Nanobody replacements at the interface with Arabidopsis phenylalanine–tRNA ligase

One loop phenylalanine of the target meets both CDR2 and CDR3 of the starting nanobody, the first through its backbone and the second through packing. The target is the chloroplastic/mitochondrial phenylalanine–tRNA ligase of Arabidopsis thaliana, and the binder is a 120-residue VHH. All structures and binding outcomes described here are computed, not measured.

Target sequence: AVDIGGVAIARNDVVREDDPTNNVPDSIFSKLGMQLHRRDKHPIGILKNAIYDYFDSNYSNKFEKFEDLSPIVTTKQNFDDVLVPADHVSRSLNDTYYVDSQTVLRCHTSAHQAELLRKGHSRFLVTGDVYRRDSIDSTHYPVFHQMEGFCVFSPEDWNGSGKDSTLYAAEDLKKCLEGLARHLFGSVEMRWVDTYFPFTNPSFELEIYFKEDWLEVLGCGVTEQVILKQSGLENNVAWAFGLGLERLAMVLFDIPDIRFFWSSDERFTSQFGKGELGVKFKPYSKYPPCYKDISFWISDLFTENNFCEVVRGIAGDLVEEVKLIDQFTNKKKGLTSHCYRIVFRSMERSLTDEEVNDLQSKVRDEVQKKLNVELR

Starting binder sequence: QVQLVESGGALVQPGGSLRLSCAASGFRFSRYAMLWYRQAPGKEREWVAVISYSGDRTSYEDSVKGRFTISRDDARNTVYLQMNSLKPEDTAVYYCAARDIYGYETEDHWGQGTQVTVSS

This is the structural model for those sequences.
Amino acid sequence: AVDIGGVAIARNDVVREDDPTNNVPDSIFSKLGMQLHRRDKHPIGILKNAIYDYFDSNYSNKFEKFEDLSPIVTTKQNFDDVLVPADHVSRSLNDTYYVDSQTVLRCHTSAHQAELLRKGHSRFLVTGDVYRRDSIDSTHYPVFHQMEGFCVFSPEDWNGSGKDSTLYAAEDLKKCLEGLARHLFGSVEMRWVDTYFPFTNPSFELEIYFKEDWLEVLGCGVTEQVILKQSGLENNVAWAFGLGLERLAMVLFDIPDIRFFWSSDERFTSQFGKGELGVKFKPYSKYPPCYKDISFWISDLFTENNFCEVVRGIAGDLVEEVKLIDQFTNKKKGLTSHCYRIVFRSMERSLTDEEVNDLQSKVRDEVQKKLNVELR
Amino acid sequence: QVQLVESGGALVQPGGSLRLSCAASGFRFSRYAMLWYRQAPGKEREWVAVISYSGDRTSYEDSVKGRFTISRDDARNTVYLQMNSLKPEDTAVYYCAARDIYGYETEDHWGQGTQVTVSS
Repeated sequence: AVDIGGVAIARNDVVREDDPTNNVPDSIFSKLGMQLHRRDKHPIGILKNAIYDYFDSNYSNKFEKFEDLSPIVTTKQNFDDVLVPADHVSRSLNDTYYVDSQTVLRCHTSAHQAELLRKGHSRFLVTGDVYRRDSIDSTHYPVFHQMEGFCVFSPEDWNGSGKDSTLYAAEDLKKCLEGLARHLFGSVEMRWVDTYFPFTNPSFELEIYFKEDWLEVLGCGVTEQVILKQSGLENNVAWAFGLGLERLAMVLFDIPDIRFFWSSDERFTSQFGKGELGVKFKPYSKYPPCYKDISFWISDLFTENNFCEVVRGIAGDLVEEVKLIDQFTNKKKGLTSHCYRIVFRSMERSLTDEEVNDLQSKVRDEVQKKLNVELR
Repeated sequence: QVQLVESGGALVQPGGSLRLSCAASGFRFSRYAMLWYRQAPGKEREWVAVISYSGDRTSYEDSVKGRFTISRDDARNTVYLQMNSLKPEDTAVYYCAARDIYGYETEDHWGQGTQVTVSS
């Protein structure tokens, strides 16, 4: 069991092997209580606290902070409340971790937005772990952390300004977020890019010129009025923003692989002991990879995400990348074969040939059993 | 694996029109917002247009508004950019992008680009 928000969450609340609608493996369940964002001596927690410091200093502690909300949410919260169409492919078992047909591990912190508004919160930050079925490489991991902020305005806020409510909110938003970017990155060249998010209109992203390239810092916009209306705020306007903590932390701390955030190795954790921005991670060594290929005739049960889940289940953080390298169709049999290259590389040590061969043997066996593929 | 292949770039006289296409494969097209960017020689890549995954929202960079139209055909897994009243300043390599959106985080997948030249 893990404790989130004072509520104990048992394994059986999340992992249900006898339910065909449940696709949460034990490896994902094991992450629920880790809450890297709540660790003051962890890069994710350090970044969260730096963002909190900006809002505390510039907004007189008016932003309420929610960092311990349950990642187990309804499909209504995760999809409907943020205006995802009922037939959108992101609702599939291939993309989302389902506890049951109506309950998921949140894909984003916006799953809490409508509930917080209905409870009367009008200025808040939400930080938490989010979950997404995904491929495997140095920047993709099925668990990561997001922060979002939300700010509601009333008519008295924009009356007398000479601006309509949308323009008022957009300008306030941009001023706020330029300040945040300067707080985190210093004096940098910035640009605003029009973009699309389902739950804001207009929508923007903020980019900065940093380390000789344009870096996306965050997405944001003026909240869709239908969301406010559904929460009893039809006479209001609001802005919101959101950002991925791992992506920014990798840049700010020079962390080269997302797997490091989950390391308990003291050579990693000790480097962040001061709890401050400004640390540049010093890698201990770059260990050699081992490449193994696996080919099979695919089945109706096969998806790349299902395959990657099998590989993660066996190899954990010893797998660095899974890449499709060849595809072949036998016209006479009507069968398609895929060949994947698996890159095994530990962040902490060299792997022996025997260890890698054992992992590959287990992957071959398990993929046959679980995905009903025929090995070549 | 996401693949985007742009086509339709050409040499055209000022005031002319072109229609760019971007054919998509290797992903579920309807999941993605689709974008066009362009990069003129010696300049940074700049956003041109976006269309929502449902097709109901579009937005354009100010200099192309009223002249360019983005559209999508989910049955053909294709996004289009209709470019009218072309100007020499529209000369650029045009890139298609597919944007995966989870909350406020995005991941873009890029095409190789197609050259549009507007000679004066």

Each mutant carries one replacement in the binder and is compared with the reference, the best design up to that point.

Mutant 1. Y104M replaces a CDR3 tyrosine lying in a target pocket formed by Phe197, Phe199, Thr200, Gly219, Cys220 and Ala240 to Gly242. Our model suggests that this hinders recognition of the target, so Tyr104 stays. Methionine makes backbone hydrogen bonds with target Gly219 and Leu243 but no longer touches Thr200 or Ala240. A flexible chain probably fills this pocket less well than a ring.

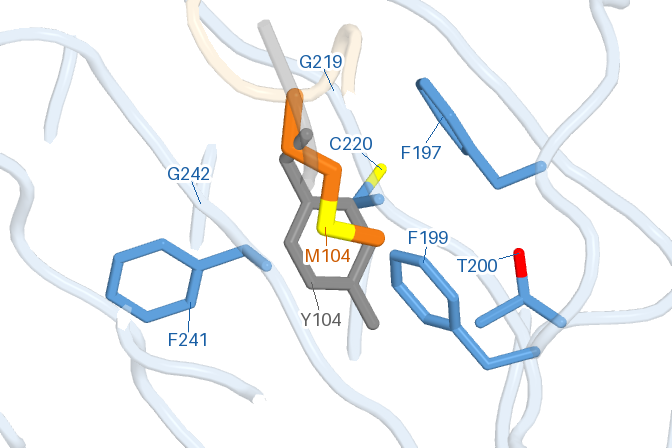
Y104M, with the old side chain in gray, the new one in orange, and target residues including Phe197, Phe199 and Phe241 in blue. Only one of the repeated predictions is pictured each time, with dashes for its possible hydrogen bonds; the text follows the consensus of the predictions, so the two can differ.

Mutant 2. L35K changes a CDR1 leucine that has no consistent contact with the target. With lysine in place, predicted affinity rises sharply, and this mutant becomes the reference. Lys35 forms a hydrogen bond to target Thr195 and a salt bridge with Glu205. Its length and charge probably let it reach polar partners that leucine cannot use.

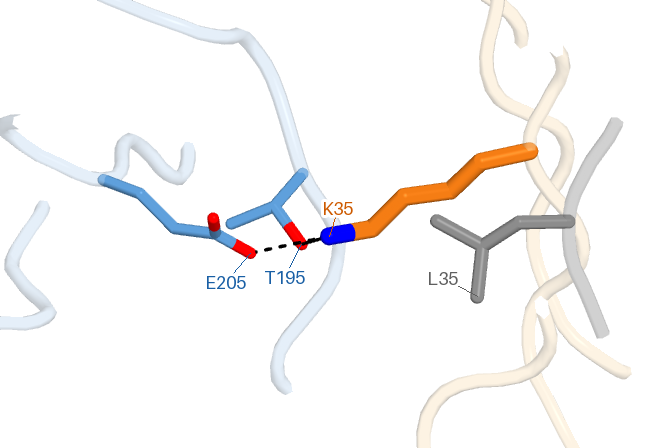
L35K with target Thr195 and Glu205.

Mutant 3. E107D shortens a CDR3 glutamate that hydrogen-bonds to target His140. In this mutant, modelled binding is about as strong as in the reference, which is kept. Aspartate forms a salt bridge with target Arg247 instead, apparently exchanging one polar contact for another of similar value.

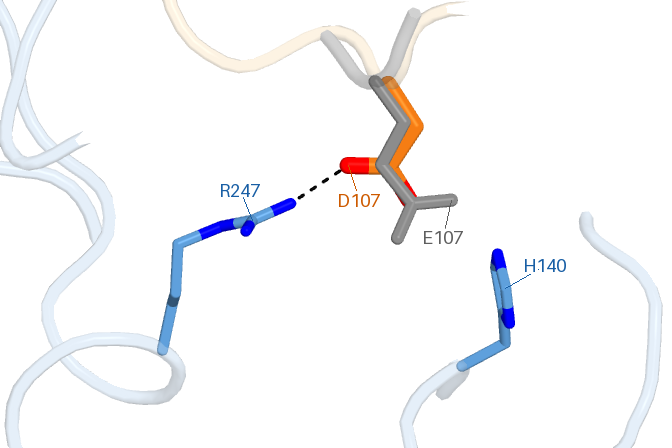
E107D with target His140 and Arg247.

Mutant 4. R31M removes a CDR1 arginine that rests against target Asp87 in a salt bridge. The model suggests little effect on recognition, and the replacement is not kept. Methionine lies against target Pro85 and His88, while binder Arg28 takes over the pairing with Asp87, which may offset the loss.

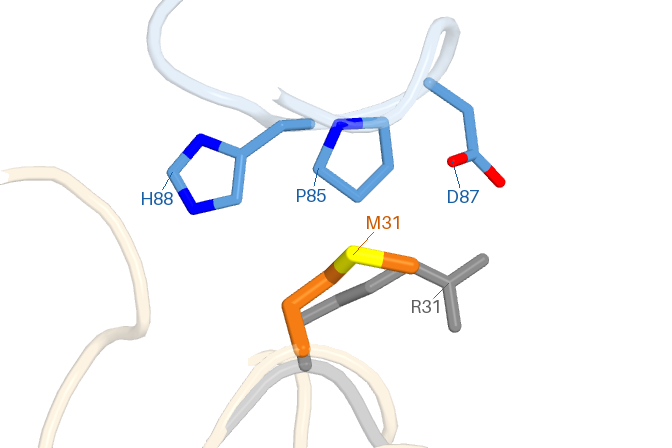
R31M with target Pro85, Asp87 and His88.

Mutant 5. R31D reverses the charge of the same arginine, the partner of target Asp87. When aspartate is introduced, computed affinity rises, and the mutant becomes the reference. Asp31 contacts target His88 and Val89 and accepts a hydrogen bond from the Val89 backbone. Binder Arg28 again pairs with target Asp87. Since that also happens with methionine, the backbone hydrogen bond is the likelier source of the gain.

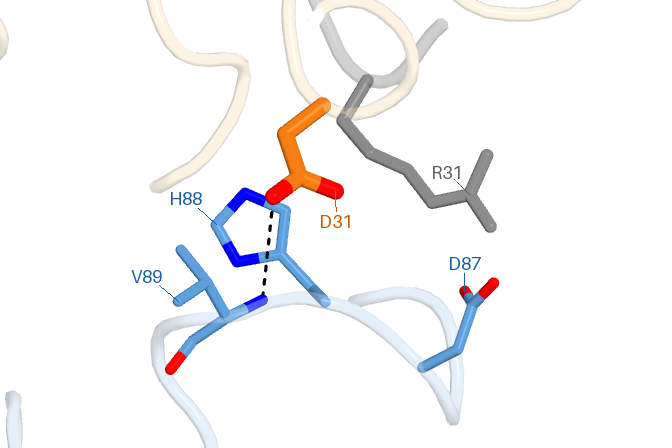
R31D with target Asp87, His88 and Val89.

Mutant 6. V50N puts an amide in place of a CDR2 valine that sits against target Asp194 and Thr195. Binding is predicted to be weaker than in the reference, so Val50 stays. Asparagine still touches target Thr195 and hydrogen-bonds to its backbone, but loses Asp194. The new bond may not repay the cost of taking an amide out of water.

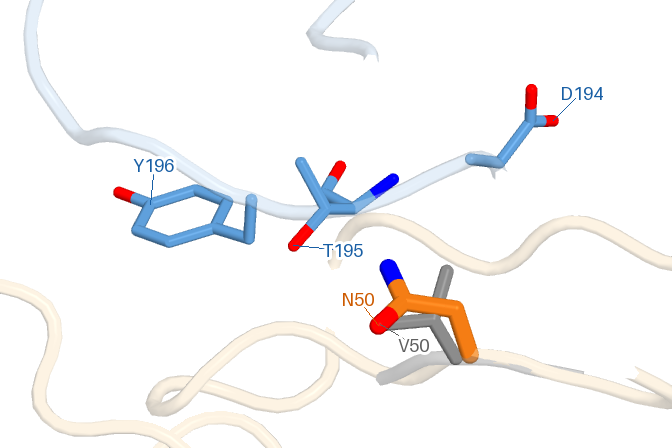
V50N with target Asp194, Thr195 and Tyr196.

Mutant 7. Y104F removes the hydroxyl from the tyrosine held among target Phe197, Phe199 and Phe241. Our model indicates that recognition is essentially unaffected, and the reference stands. Phenylalanine keeps the tyrosine's pocket contacts and adds target Thr200. Taken with the methionine result, this suggests that the ring matters more than the hydroxyl.

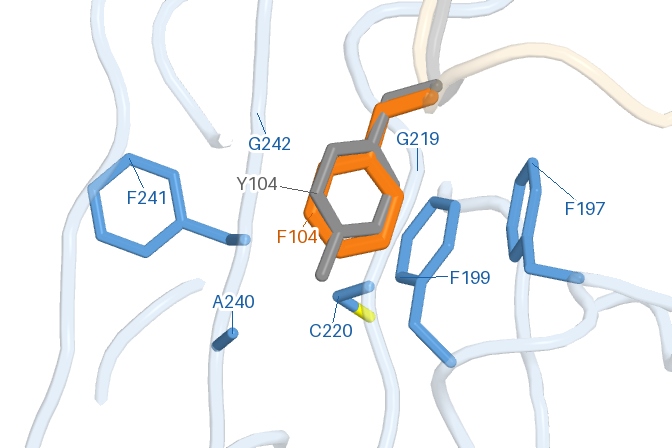
Y104F with target residues including Phe197, Phe199, Ala240 and Phe241.

Mutant 8. R28Y replaces the CDR1 arginine that holds target Asp87 by a salt bridge and a hydrogen bond to its backbone. With tyrosine here, expected affinity falls, and Arg28 is retained. Tyrosine hydrogen-bonds to target Asp87 and touches Val89, but cannot supply a charge pair. That loss probably contributes, as may the loss of contacts from binder Ala33, Lys35 and Val50 to the target's Thr195–Tyr196 segment.

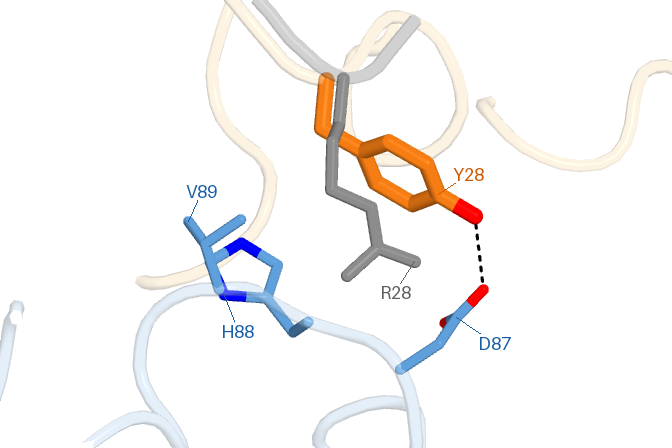
R28Y with target Asp87, His88 and Val89.

Mutant 9. Y104W enlarges the ring enclosed by target Phe197, Phe199, Gly219, Cys220 and Ala240 to Gly242. In this mutant, predicted binding is slightly stronger, making it the new reference. Tryptophan preserves those contacts and adds hydrogen bonds to target Ser110 and Glu148. The indole appears to combine aromatic packing with polar contacts that tyrosine does not make.

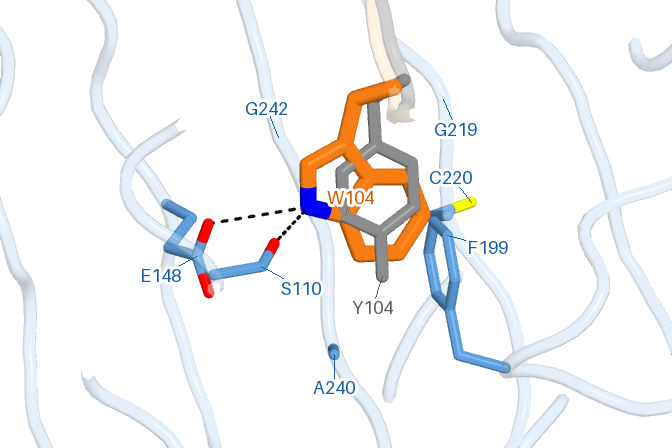
Y104W with target residues including Ser110, Glu148 and Phe199.

Mutant 10. Y53I exchanges a CDR2 tyrosine, in contact with target Pro85 and Tyr196, for a branched aliphatic residue. The model suggests no appreciable change in recognition, and Tyr53 stays. Isoleucine touches the same target residues, so a nonpolar surface seems sufficient here.

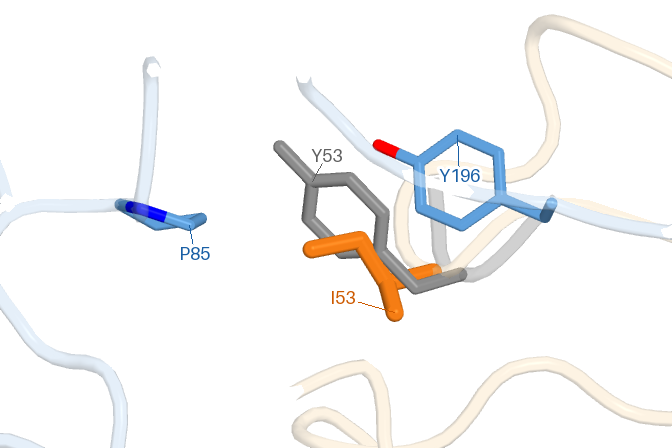
Y53I with target Pro85 and Tyr196.

Mutant 11. G103V adds a side chain to a CDR3 glycine that only grazes target His108, Phe197 and Phe199. When valine is introduced, predicted affinity holds, and the reference is unchanged. Valine contacts target Val82, His108 and Phe199, and its backbone hydrogen-bonds to target Arg132. There seems to be room for it, but the contacts do not explain why no gain follows.

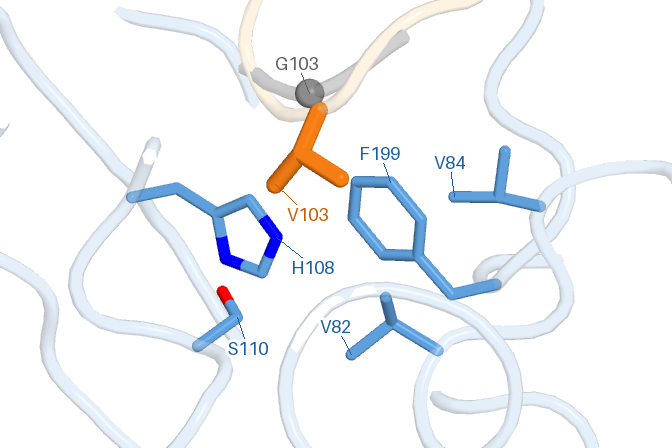
G103V with target residues including Val82, His108 and Phe199.

Mutant 12. D100Y replaces a CDR3 aspartate that hydrogen-bonds to target His88. Modelled binding is weaker than in the reference, and the replacement is dropped. Tyrosine lies against target His88 and Val89 and hydrogen-bonds to Asp95, contacts that do not themselves explain the decline. The bulky ring may shift the wider interface, since binder Lys35 loses its salt bridge to target Glu205 and binder Glu44 approaches the like-charged target Asp213.

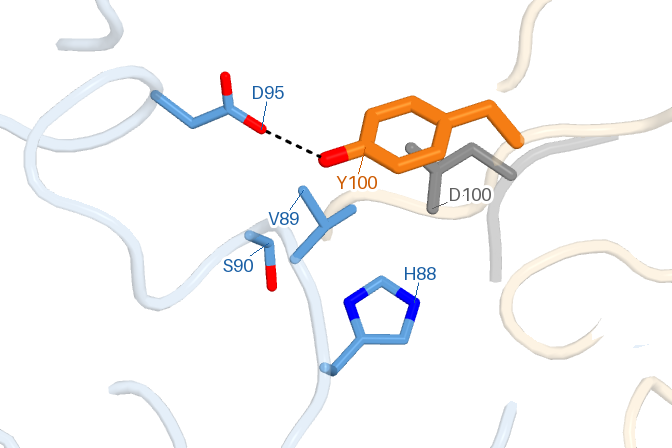
D100Y with target His88, Val89, Ser90 and Asp95.

Mutant 13. D100K reverses the charge of that aspartate beside target His88. Our model suggests that this slightly enhances recognition, and the mutant becomes the reference. Lys100 forms a salt bridge with target Asp95, while binder Asp31 and Tyr53 gain hydrogen bonds to target His88. Charge pairing probably suits Asp95 better than a tyrosine hydroxyl does. The salt bridge from binder Lys35 is lost here too, so its loss alone is unlikely to explain the tyrosine result.

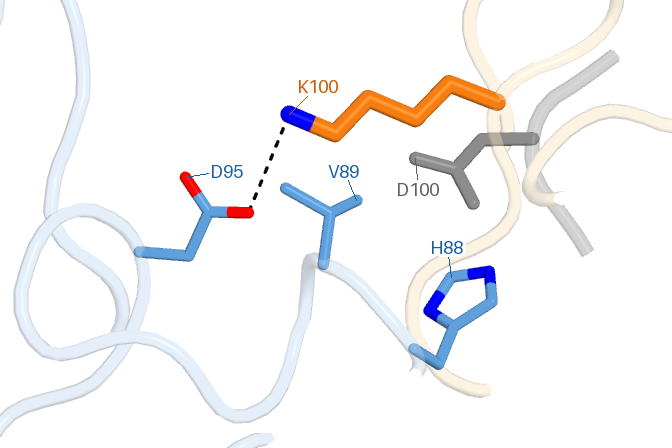
D100K with target His88, Val89 and Asp95.

Mutant 14. S52W places a large ring where a small CDR2 serine meets target Tyr196. With tryptophan here, computed affinity falls steeply, and Ser52 is retained. Trp52 touches target Thr195 and Tyr196, but binder Arg28 and Asp31 lose their bonds to target Asp87 and His88, and binder Gln1 now meets target Glu304. The ring probably cannot fit without displacing the nanobody.

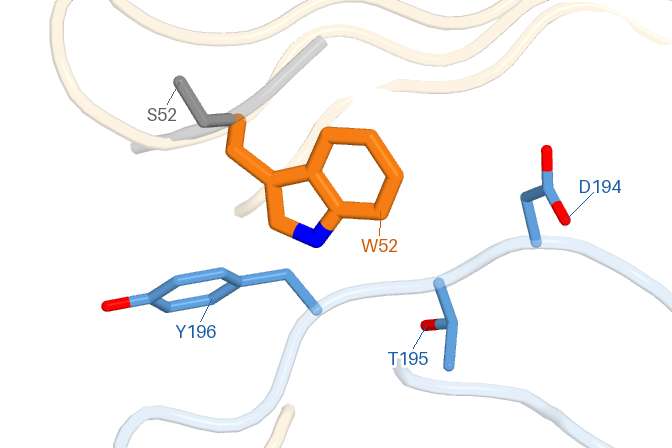
S52W, with the old binder superposed on the new pose, beside target Asp194, Thr195 and Tyr196.

The best design overall is mutant 13, which carries R31D, L35K, D100K and Y104W. It is predicted to bind far better than the starting design, and its interface is modelled with confidence.

Final binder sequence: QVQLVESGGALVQPGGSLRLSCAASGFRFSDYAMKWYRQAPGKEREWVAVISYSGDRTSYEDSVKGRFTISRDDARNTVYLQMNSLKPEDTAVYYCAARKIYGWETEDHWGQGTQVTVSS

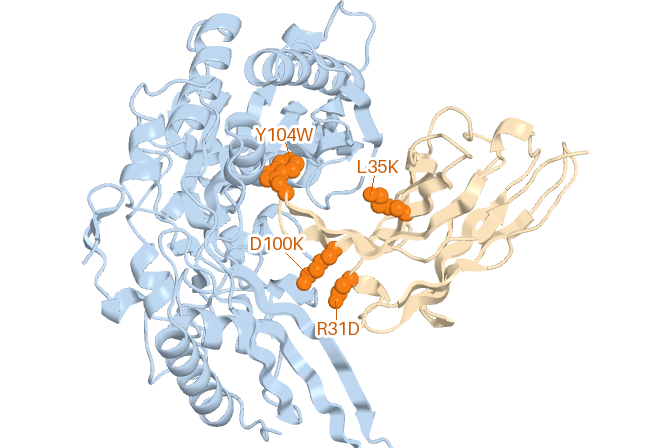
The whole final complex, with the target in pale blue, the binder in pale orange and the side chains that differ from the start as orange spheres.

The predictions favor an aromatic residue at binder position 104, in the pocket lined by target Phe197, Phe199 and Phe241. Tryptophan, which also reaches target Ser110 and Glu148, has a slight edge. Along the target stretch from Asp87 to Asp95, they favor binder Arg28 and Lys100 as partners for the two acids, with binder Asp31 beside target His88 and Val89. Lysine at binder position 35 gives the largest predicted gain, although its contacts with target Thr195 and Glu205 do not persist in the final model, where binder Arg99 still engages both.

Against target Thr195 and Tyr196, the predictions favor compact binder residues, namely nonpolar Val50 and small Ser52. Binder positions 53, 103 and 107 tolerate the replacements tried. The changes to avoid, according to the models, are methionine at 104, tyrosine at 28 or 100, asparagine at 50 and, above all, a residue as bulky as tryptophan at 52.